# Nanobody design against a YCII-related domain-containing protein

The target is a bacterial YCII-related domain-containing protein.

Target sequence: MFVVLIHYTKPLAEVDLHKPAHSAYLDQFYANKTMIVSGRRVDGRGGVLIANIASRAELDKLIASDPYKLNGVAEYEVIDFHPGKYAQEFGAFIHATPVINELRPDTPIPGGDVGTTSR

Starting nanobody, numbered sequentially along the chain: DVQLVESGGGLVQPGGSLRLSCAASESIEDWMNLAWYRQGPGEQRELVAVIFFLGGTYYADSVKGRFTISRDNAKNMVYLLMSNLRPEDTAVYYCNRYGKGPWGQGTQVTVSS

Predicted structure:
């Protein structure tokens, strides 16, 4: 499970130009429990993401596609941890570790018909 | 190198419609984000719309409610349906992997009476 610290590298007014796109990007991952929670840091200098995704490599694909990353307004710090203790209701996130390519609702991935970037 | 080829631009009257197409030289099935940008005369290239790999969309305020982005992964195509076009929509339109990789030549859209 990952904690991602977002550090803004531009003034908040410039970061906020990209906030609607960043929010729309993140919304995709809540429905499938990949994104657990996200929010702006209280100090206003960045954000926090908590994600349950299969690997650091899959998380890096997510981060690389973030509108904040692509527009050069943020840097990212990743903490990989094992959830050792959790509230009972949080168990739904502990046992689900989706791979990004398996989250596509509009394109099934049949055997032998592969258009992946894994190569 | 991946190639993205824009088409479907042209001259149109105010209030008219166009559908832009973008053909990719390889499968887009695993591409996370696809976007349309535009660059008007003497202006910087600006983001118009994004489609994310799970089907979520984003639109710039200037085009919201008038433009529709879509993707067809089976055909390696990205589309921009433009409706109720205005003179300020006049630009060269580019598709891109949300700012990643090379830019194509674009397709000219001209909206004039």
């Amino acid at each position: 499970m990952f904690v991602v610290l977002i550090h803004y590298t531009k003034p908040l007014a410039e970061v906020d130009l990209h906030k609607p796109a960043h929010s729309a990007y993140l919304d995709q991952f809540y429905a499938n429990k990949t994104m657990i929670v996200s929010g702006r840091r209280v100090d206003g200098r960045g954000g926090v993401l908590i994600a349950n995704i299969a690997s650091r490599a899959e998380l890096d694909k997510l981060i690389a596609s973030d509108p904040y990353k692509l527009n050069g307004v943020a840097e990212y710090e990743v903490i990989d941890f094992h959830p050792g203790k959790y509230a009972q209701e949080f168990g739904a996130f502990i046992h689900a570790t989706p791979v990004i390519n398996e989250l596509r609702p509009d394109t099934p991935i049949p055997g032998g018909d592969v258009g992946t970037t894994s190569r | 190198d991946v190639q993205l080829v824009e088409s479907g631009g042209g001259l149109v009257q105010p209030g008219g419609s166009l559908r832009l197409s973008c053909a990719a030289s390889e499968s887009i099935e695993d591409w996370m984000n696809l976007a349309w940008y535009r660059q008007g005369p003497g202006e910087q290239r600006e983001l118009v719309a994004v489609i994310f790999f799970l089907g979520g969309t984003y639109y710039a305020d200037s085009v919201k409610g008038r433009f529709t982005i879509s993707r067809d992964n089976a055909k390696n195509m990205v589309y921009l349906l433009m409706s109720n076009l205005r003179p300020e929509d006049t630009a060269v339109y580019y598709c891109n992997r949300y700012g990643k990789g090379p830019w194509g030549q674009g397709t000219q859209v001209t909206v004039s009476s």

Every structure here is computed, and every effect on binding is a prediction drawn from those models, not a measurement.

## CDR2 and the target helix around A24

Step 1 makes the binder mutation Y58W, and predicted affinity is lower. In the parent sequence, here the starting nanobody, Y58 rests against target P20 and A21. The tryptophan variant cannot be placed reliably. Proline and alanine offer only a small nonpolar surface, which may suit the bulkier indole less well.

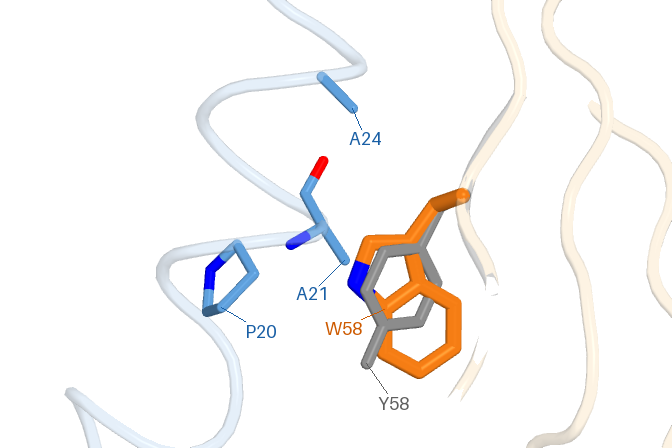
Y58W, overlaid on the parent pose near target P20, A21 and A24, with the old side chain gray, the new one orange and target residues blue. These views use one predicted model apiece and draw its polar contacts as dashes; the text counts only contacts that most of the models share.

Step 2 pairs F53I with L54D and also ranks worse. Binder F53 lies against target I100 and R104, while L54 contacts target Q28, F29 and L103 and hydrogen-bonds to Q28 through its backbone. The variant has no dependable pose. A charged aspartate among largely nonpolar neighbors is a plausible cost, but the two mutations cannot be separated.

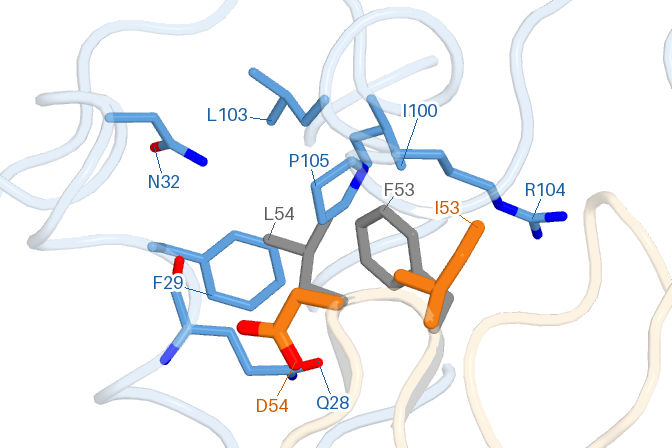
F53I and L54D, overlaid on the parent pose near target Q28, F29, I100, L103 and R104.

Step 3 tries F53V alone, and the modelled interaction gets much stronger. Valine gives up the ring's packing against target I100 and R104 and only grazes Q28 and N101. The binder shifts, however: its M32 reaches target Y25, and its G55 backbone hydrogen-bonds to target Q28. The large ring may have been keeping the neighboring residues from settling. F53V enters the parent sequence.

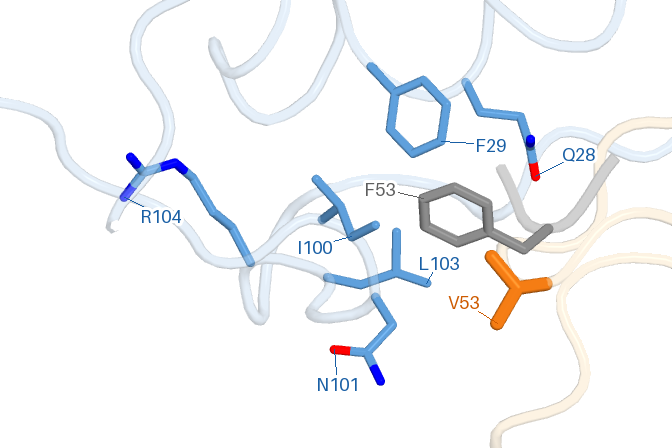
F53V, shown with target Q28, I100, N101 and R104.

## CDR3 at target P67 and L70

In step 4, Y98F is predicted to weaken binding greatly. Binder Y98 sits against target P67 and L70, and with phenylalanine the model finds no convincing arrangement. Only the hydroxyl is removed, so that group appears important, although the nonpolar contacts at this stage do not explain why.

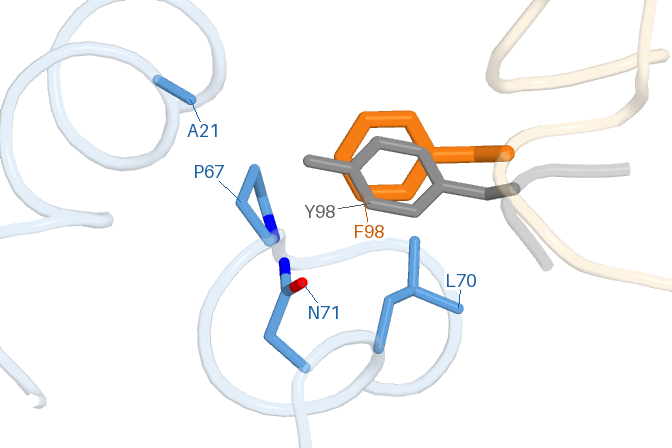
Y98F, shown with target P67, L70 and N71.

## CDR1 and CDR2 around target Y25 and Q28

Step 5 combines T57I and Y58W, giving what is expected to be a weaker binder. Binder T57 brushes target A24 and D113, whereas isoleucine brushes only A24. W58 still covers target P20 and A21, but the hydrogen bond from the binder's G55 backbone to target Q28 disappears. Keeping the local packing seems insufficient when a nearby backbone contact is disturbed.

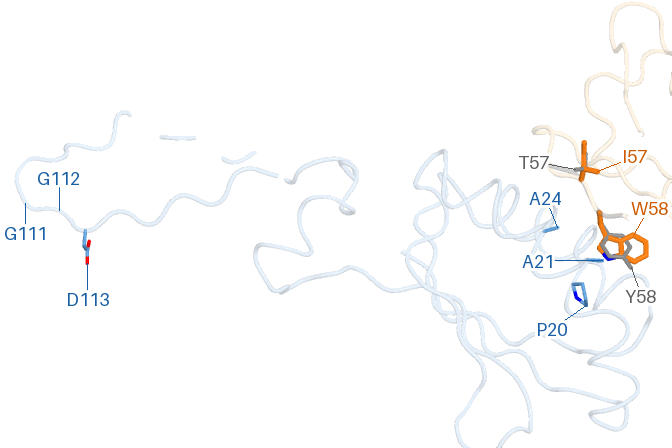
T57I and Y58W, shown with target P20, A21, A24 and D113.

Step 6, M32Q with Y58F, ranks far worse, and the binder's placement becomes uncertain. Binder M32 fits against target Y25, S65 and I100, a setting where a polar amide may be a poor substitute in this pose. Y58 also loses its hydroxyl beside target P20 and A21, so either mutation could be responsible.

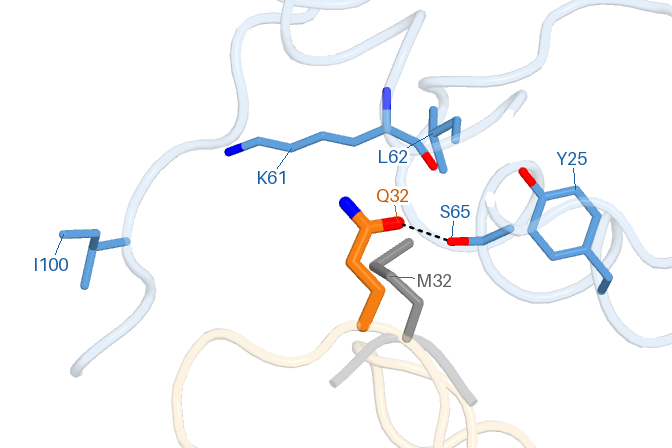
M32Q, shown with target Y25, S65 and I100.

Step 7 introduces M32D and G55I, and predicted affinity is much lower, with no trustworthy pose. Aspartate puts a short, charged side chain where methionine meets target Y25 and I100. Isoleucine replaces a glycine whose backbone bonds to target Q28, and its branching could restrict the loop's shape. Both explanations are plausible, and neither is tested alone.

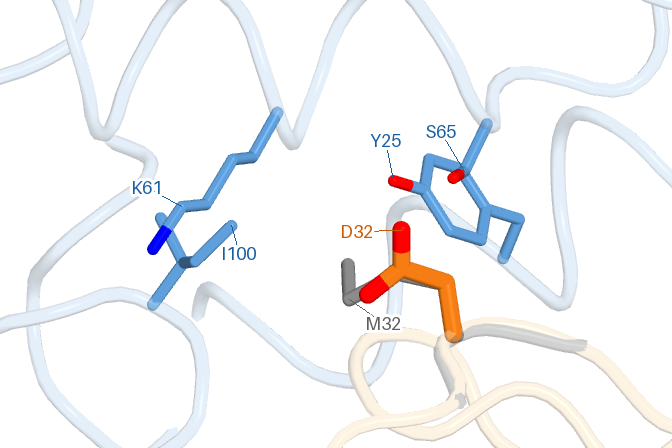
M32D, overlaid on the parent pose near target Y25, S65 and I100.

With L54Y and Y98V in step 8, the modelled interaction gets far weaker. Binder L54 now nestles against target Q28, F29 and N101, keeping its backbone bond to Q28, and Y98 covers target P67 and L70. The variant cannot be positioned with confidence. A rigid ring may crowd the first site, while valine may be too short for the second.

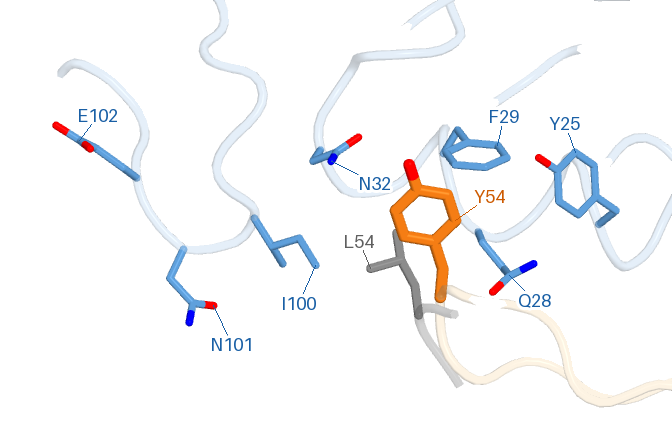
L54Y, shown with target Q28, F29 and N101.

Step 9 makes F52E and Y58V, which together are predicted to weaken binding sharply. Binder F52 spreads across target A24, Y25, Q28 and P67, and Y58 continues along the helix to P20 and A21. Removing both rings leaves no reliable pose. Glutamate probably pays a price for burying its charge, and valine offers less surface for packing.

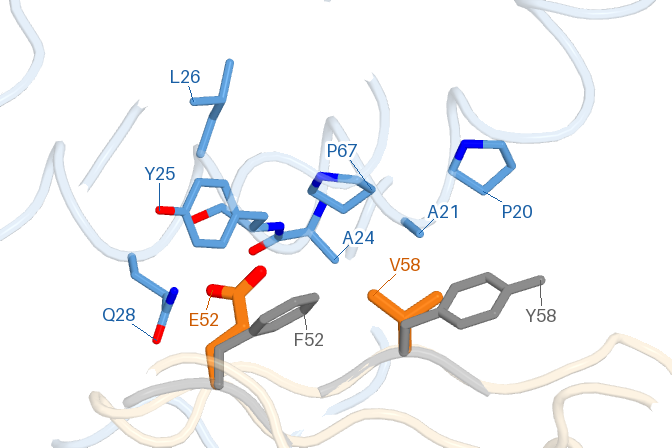
F52E and Y58V, overlaid on the parent pose near target P20, A21, A24, Y25, Q28 and P67.

## CDR1 and CDR3 around target S65 and L70

Step 10 brings in D30P and G99T, and predicted affinity is higher. Binder D30 only skims target N101, and proline makes no lasting contact. T99 reaches target L70, which glycine did not. The pose shifts so that binder W31 settles against target F29, K61 and L62, while M32 leaves Y25 and S65 and the binder's K100 leaves L70.

Both mutations restrict backbone motion, and the newly engaged tryptophan may outweigh the lost packing. Their separate contributions are unknown, and both are carried forward.

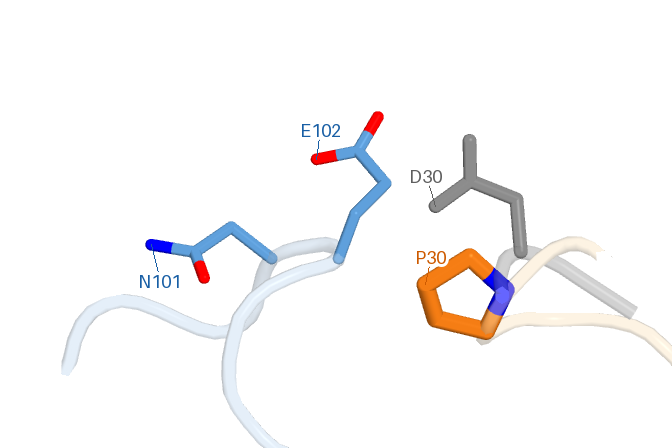
D30P, with the previous binder overlaid on the new pose, near target N101 and E102.

Step 11 adds N33P and Y58H, and the design ranks better. Binder N33 hydrogen-bonds to the backbone of target S65. Proline exchanges that bond for packing against S65 and L70, and may stiffen CDR1 further. Histidine keeps tyrosine's contacts with target P20 and A21, so a smaller ring can serve there. The pair joins the parent sequence, with the credit undivided.

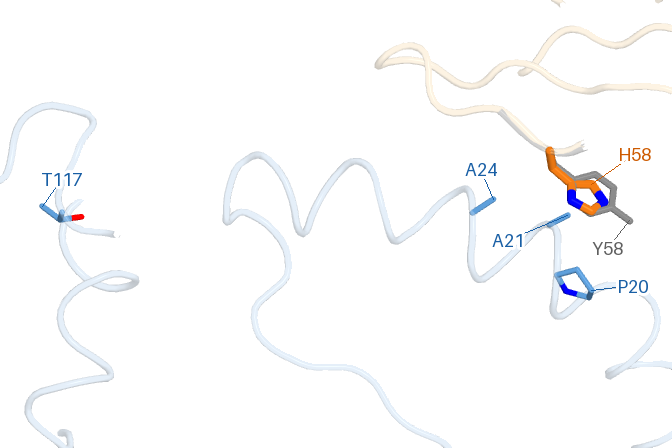
Y58H, shown with target P20, A21 and A24.

In step 12, W31Q with H58M is expected to be a much weaker binder. Binder W31 lies against target F29, K61 and L62, with a backbone hydrogen bond to S65. Glutamine merely rests on A64 and S65. M58 keeps target P20 and A21 and adds A24.

Elsewhere, binder P30, M32 and I51 gain contacts with target R104, L70 and T107, respectively. But binder F52 loses target P67, and Y98 loses a hydrogen bond it has by now formed with target N71, a possible clue to its hydroxyl's value in step 4. Loss of the indole's broad packing is a likely cause of the decline, though W31Q is not isolated.

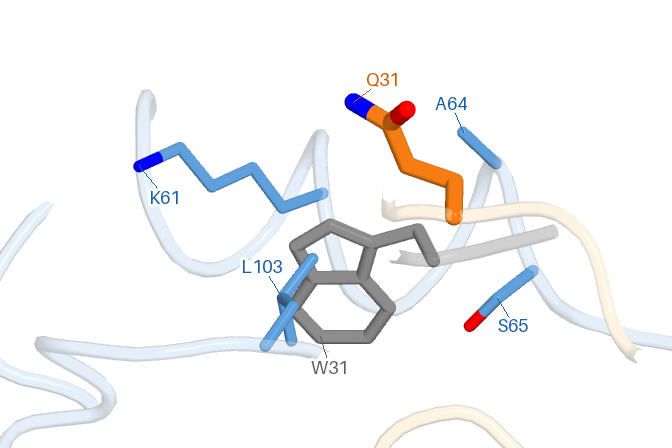
W31Q, with the previous binder overlaid on the new pose, near target K61, A64 and S65.

## CDR2 between the target helix and the I100 loop

Step 13 pairs M32E with L54M and is predicted to strengthen binding. Binder position 32 has no persistent target contact before or after, which may be why it accepts a charge now, unlike in the pose of step 7. M54 preserves leucine's backbone bond to target Q28 and its packing on Q28 and F29, and extends to I100 and N101. Its flexible, unbranched chain plausibly fits this site better.

The pose shifts, bringing binder P30 and V53 against target E102, although binder E29 also approaches that like charge. Both mutations are kept, and neither can claim the gain alone.

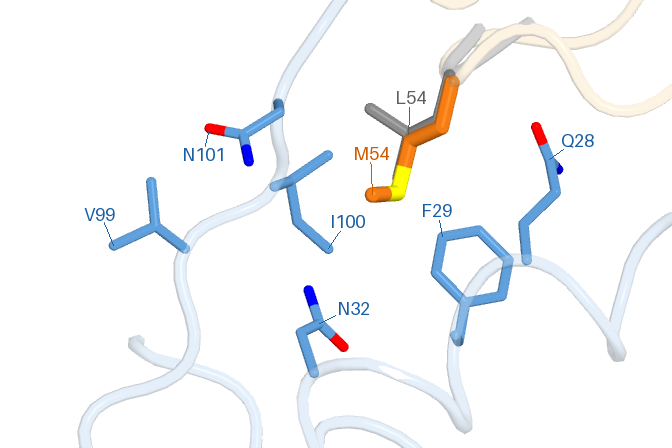
L54M, with the previous binder overlaid on the new pose, near target Q28, F29, I100 and N101.

Step 14 makes I51V and G56H, and predicted affinity is far lower. Binder I51 leans on target L103, and the G56 backbone hydrogen-bonds to target Q28. The variant has no settled placement. Valine shortens the nonpolar reach toward L103, while histidine may crowd a backbone that runs close to the helix.

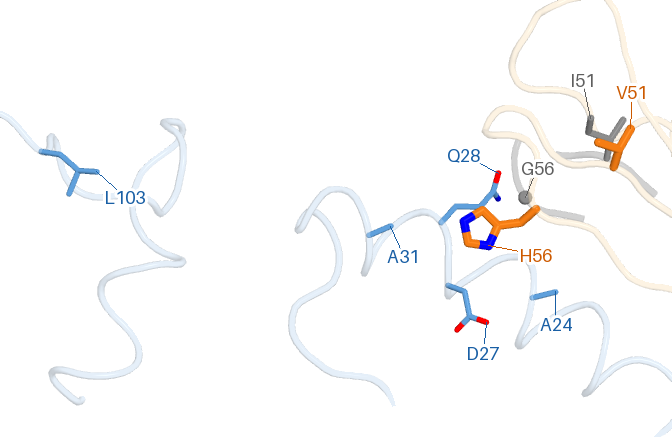
I51V and G56H, shown with target A24, Q28 and L103.

For step 15, G55L with G56V, the modelled interaction gets much weaker. Both binder glycines bond to target Q28 through their backbones, and replacing them leaves the pose unresolved. Glycine permits tight turns and close approach, so branched side chains may distort the turn or push it away from the target.

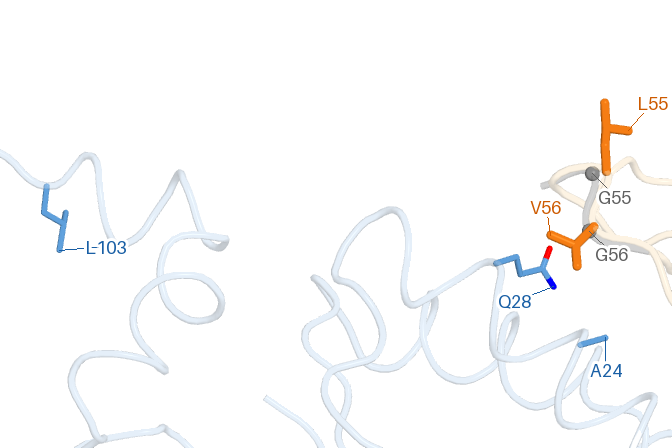
G55L and G56V, shown with target A24, Q28 and L103.

Step 16 combines F52H and G56Y and ranks far worse, again without a credible pose. Histidine is smaller and more polar than the binder phenylalanine that spans target A24, Y25, Q28 and P67. Tyrosine adds bulk where the G56 backbone meets target Q28. Every G56 substitution tried fares badly, but each comes with another mutation.

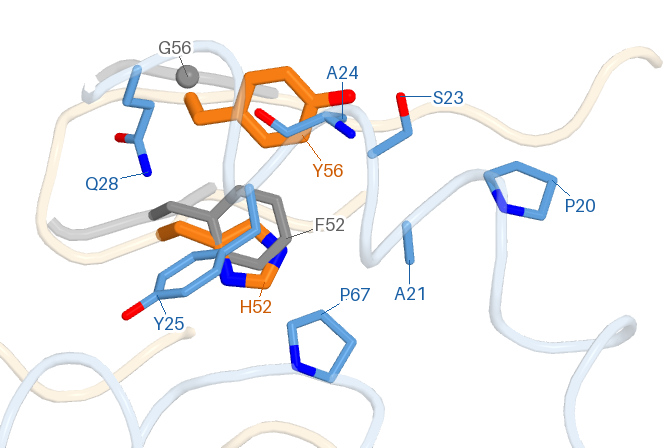
F52H and G56Y, overlaid on the parent pose near target A24, Y25, Q28 and P67.

## The whole interface

The best design is the parent sequence from step 13, carrying D30P, M32E, N33P, F53V, L54M, Y58H and G99T. It ranks far better than the starting nanobody, and its interface is predicted with confidence.

Final sequence: DVQLVESGGGLVQPGGSLRLSCAASESIEPWEPLAWYRQGPGEQRELVAVIFVMGGTHYADSVKGRFTISRDNAKNMVYLLMSNLRPEDTAVYYCNRYTKGPWGQGTQVTVSS

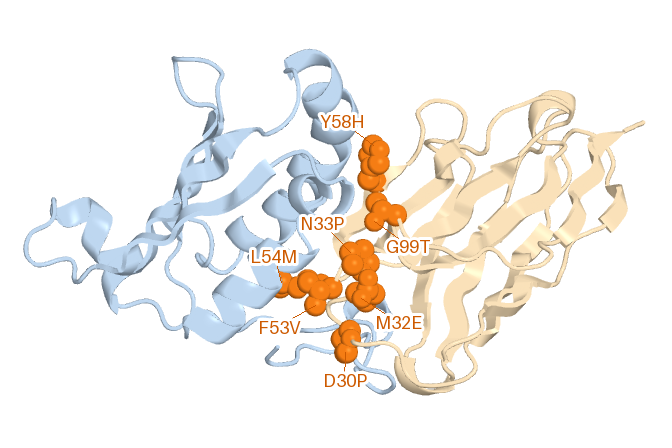
The final complex, with the target pale blue, the binder pale orange and side chains that differ from the start as orange spheres.

Along the target helix from P20 to F29, the predictions favor a nonpolar ring at binder position 52, a flexible nonpolar chain at 54 and a modest ring such as histidine at 58. They favor keeping glycines 55 and 56, whose backbones join that of M54 in bonding to target Q28.

Beside the target's I100 loop, they favor a small side chain at binder position 53, the one gain traced to a single mutation. In the final model, V53 meets target F29 and E102 and forms a backbone-to-backbone hydrogen bond with L103. Binder I51 and framework residues R71, N73 and A74 extend the contact across target L103 and P105.

Around target L62 to N71, the models favor binder W31 for broad packing, P33 against S65 and L70, Y98 with its hydroxyl toward N71, and T99, which packs against L70 and bonds to its backbone.

The predictions argue against phenylalanine at binder positions 53 or 98 and tryptophan at 58. Less directly, since the evidence comes from paired mutations, they disfavor charge at 52 or 54, a bulky ring at 54, loss of the W31 indole and side chains on the glycine turn.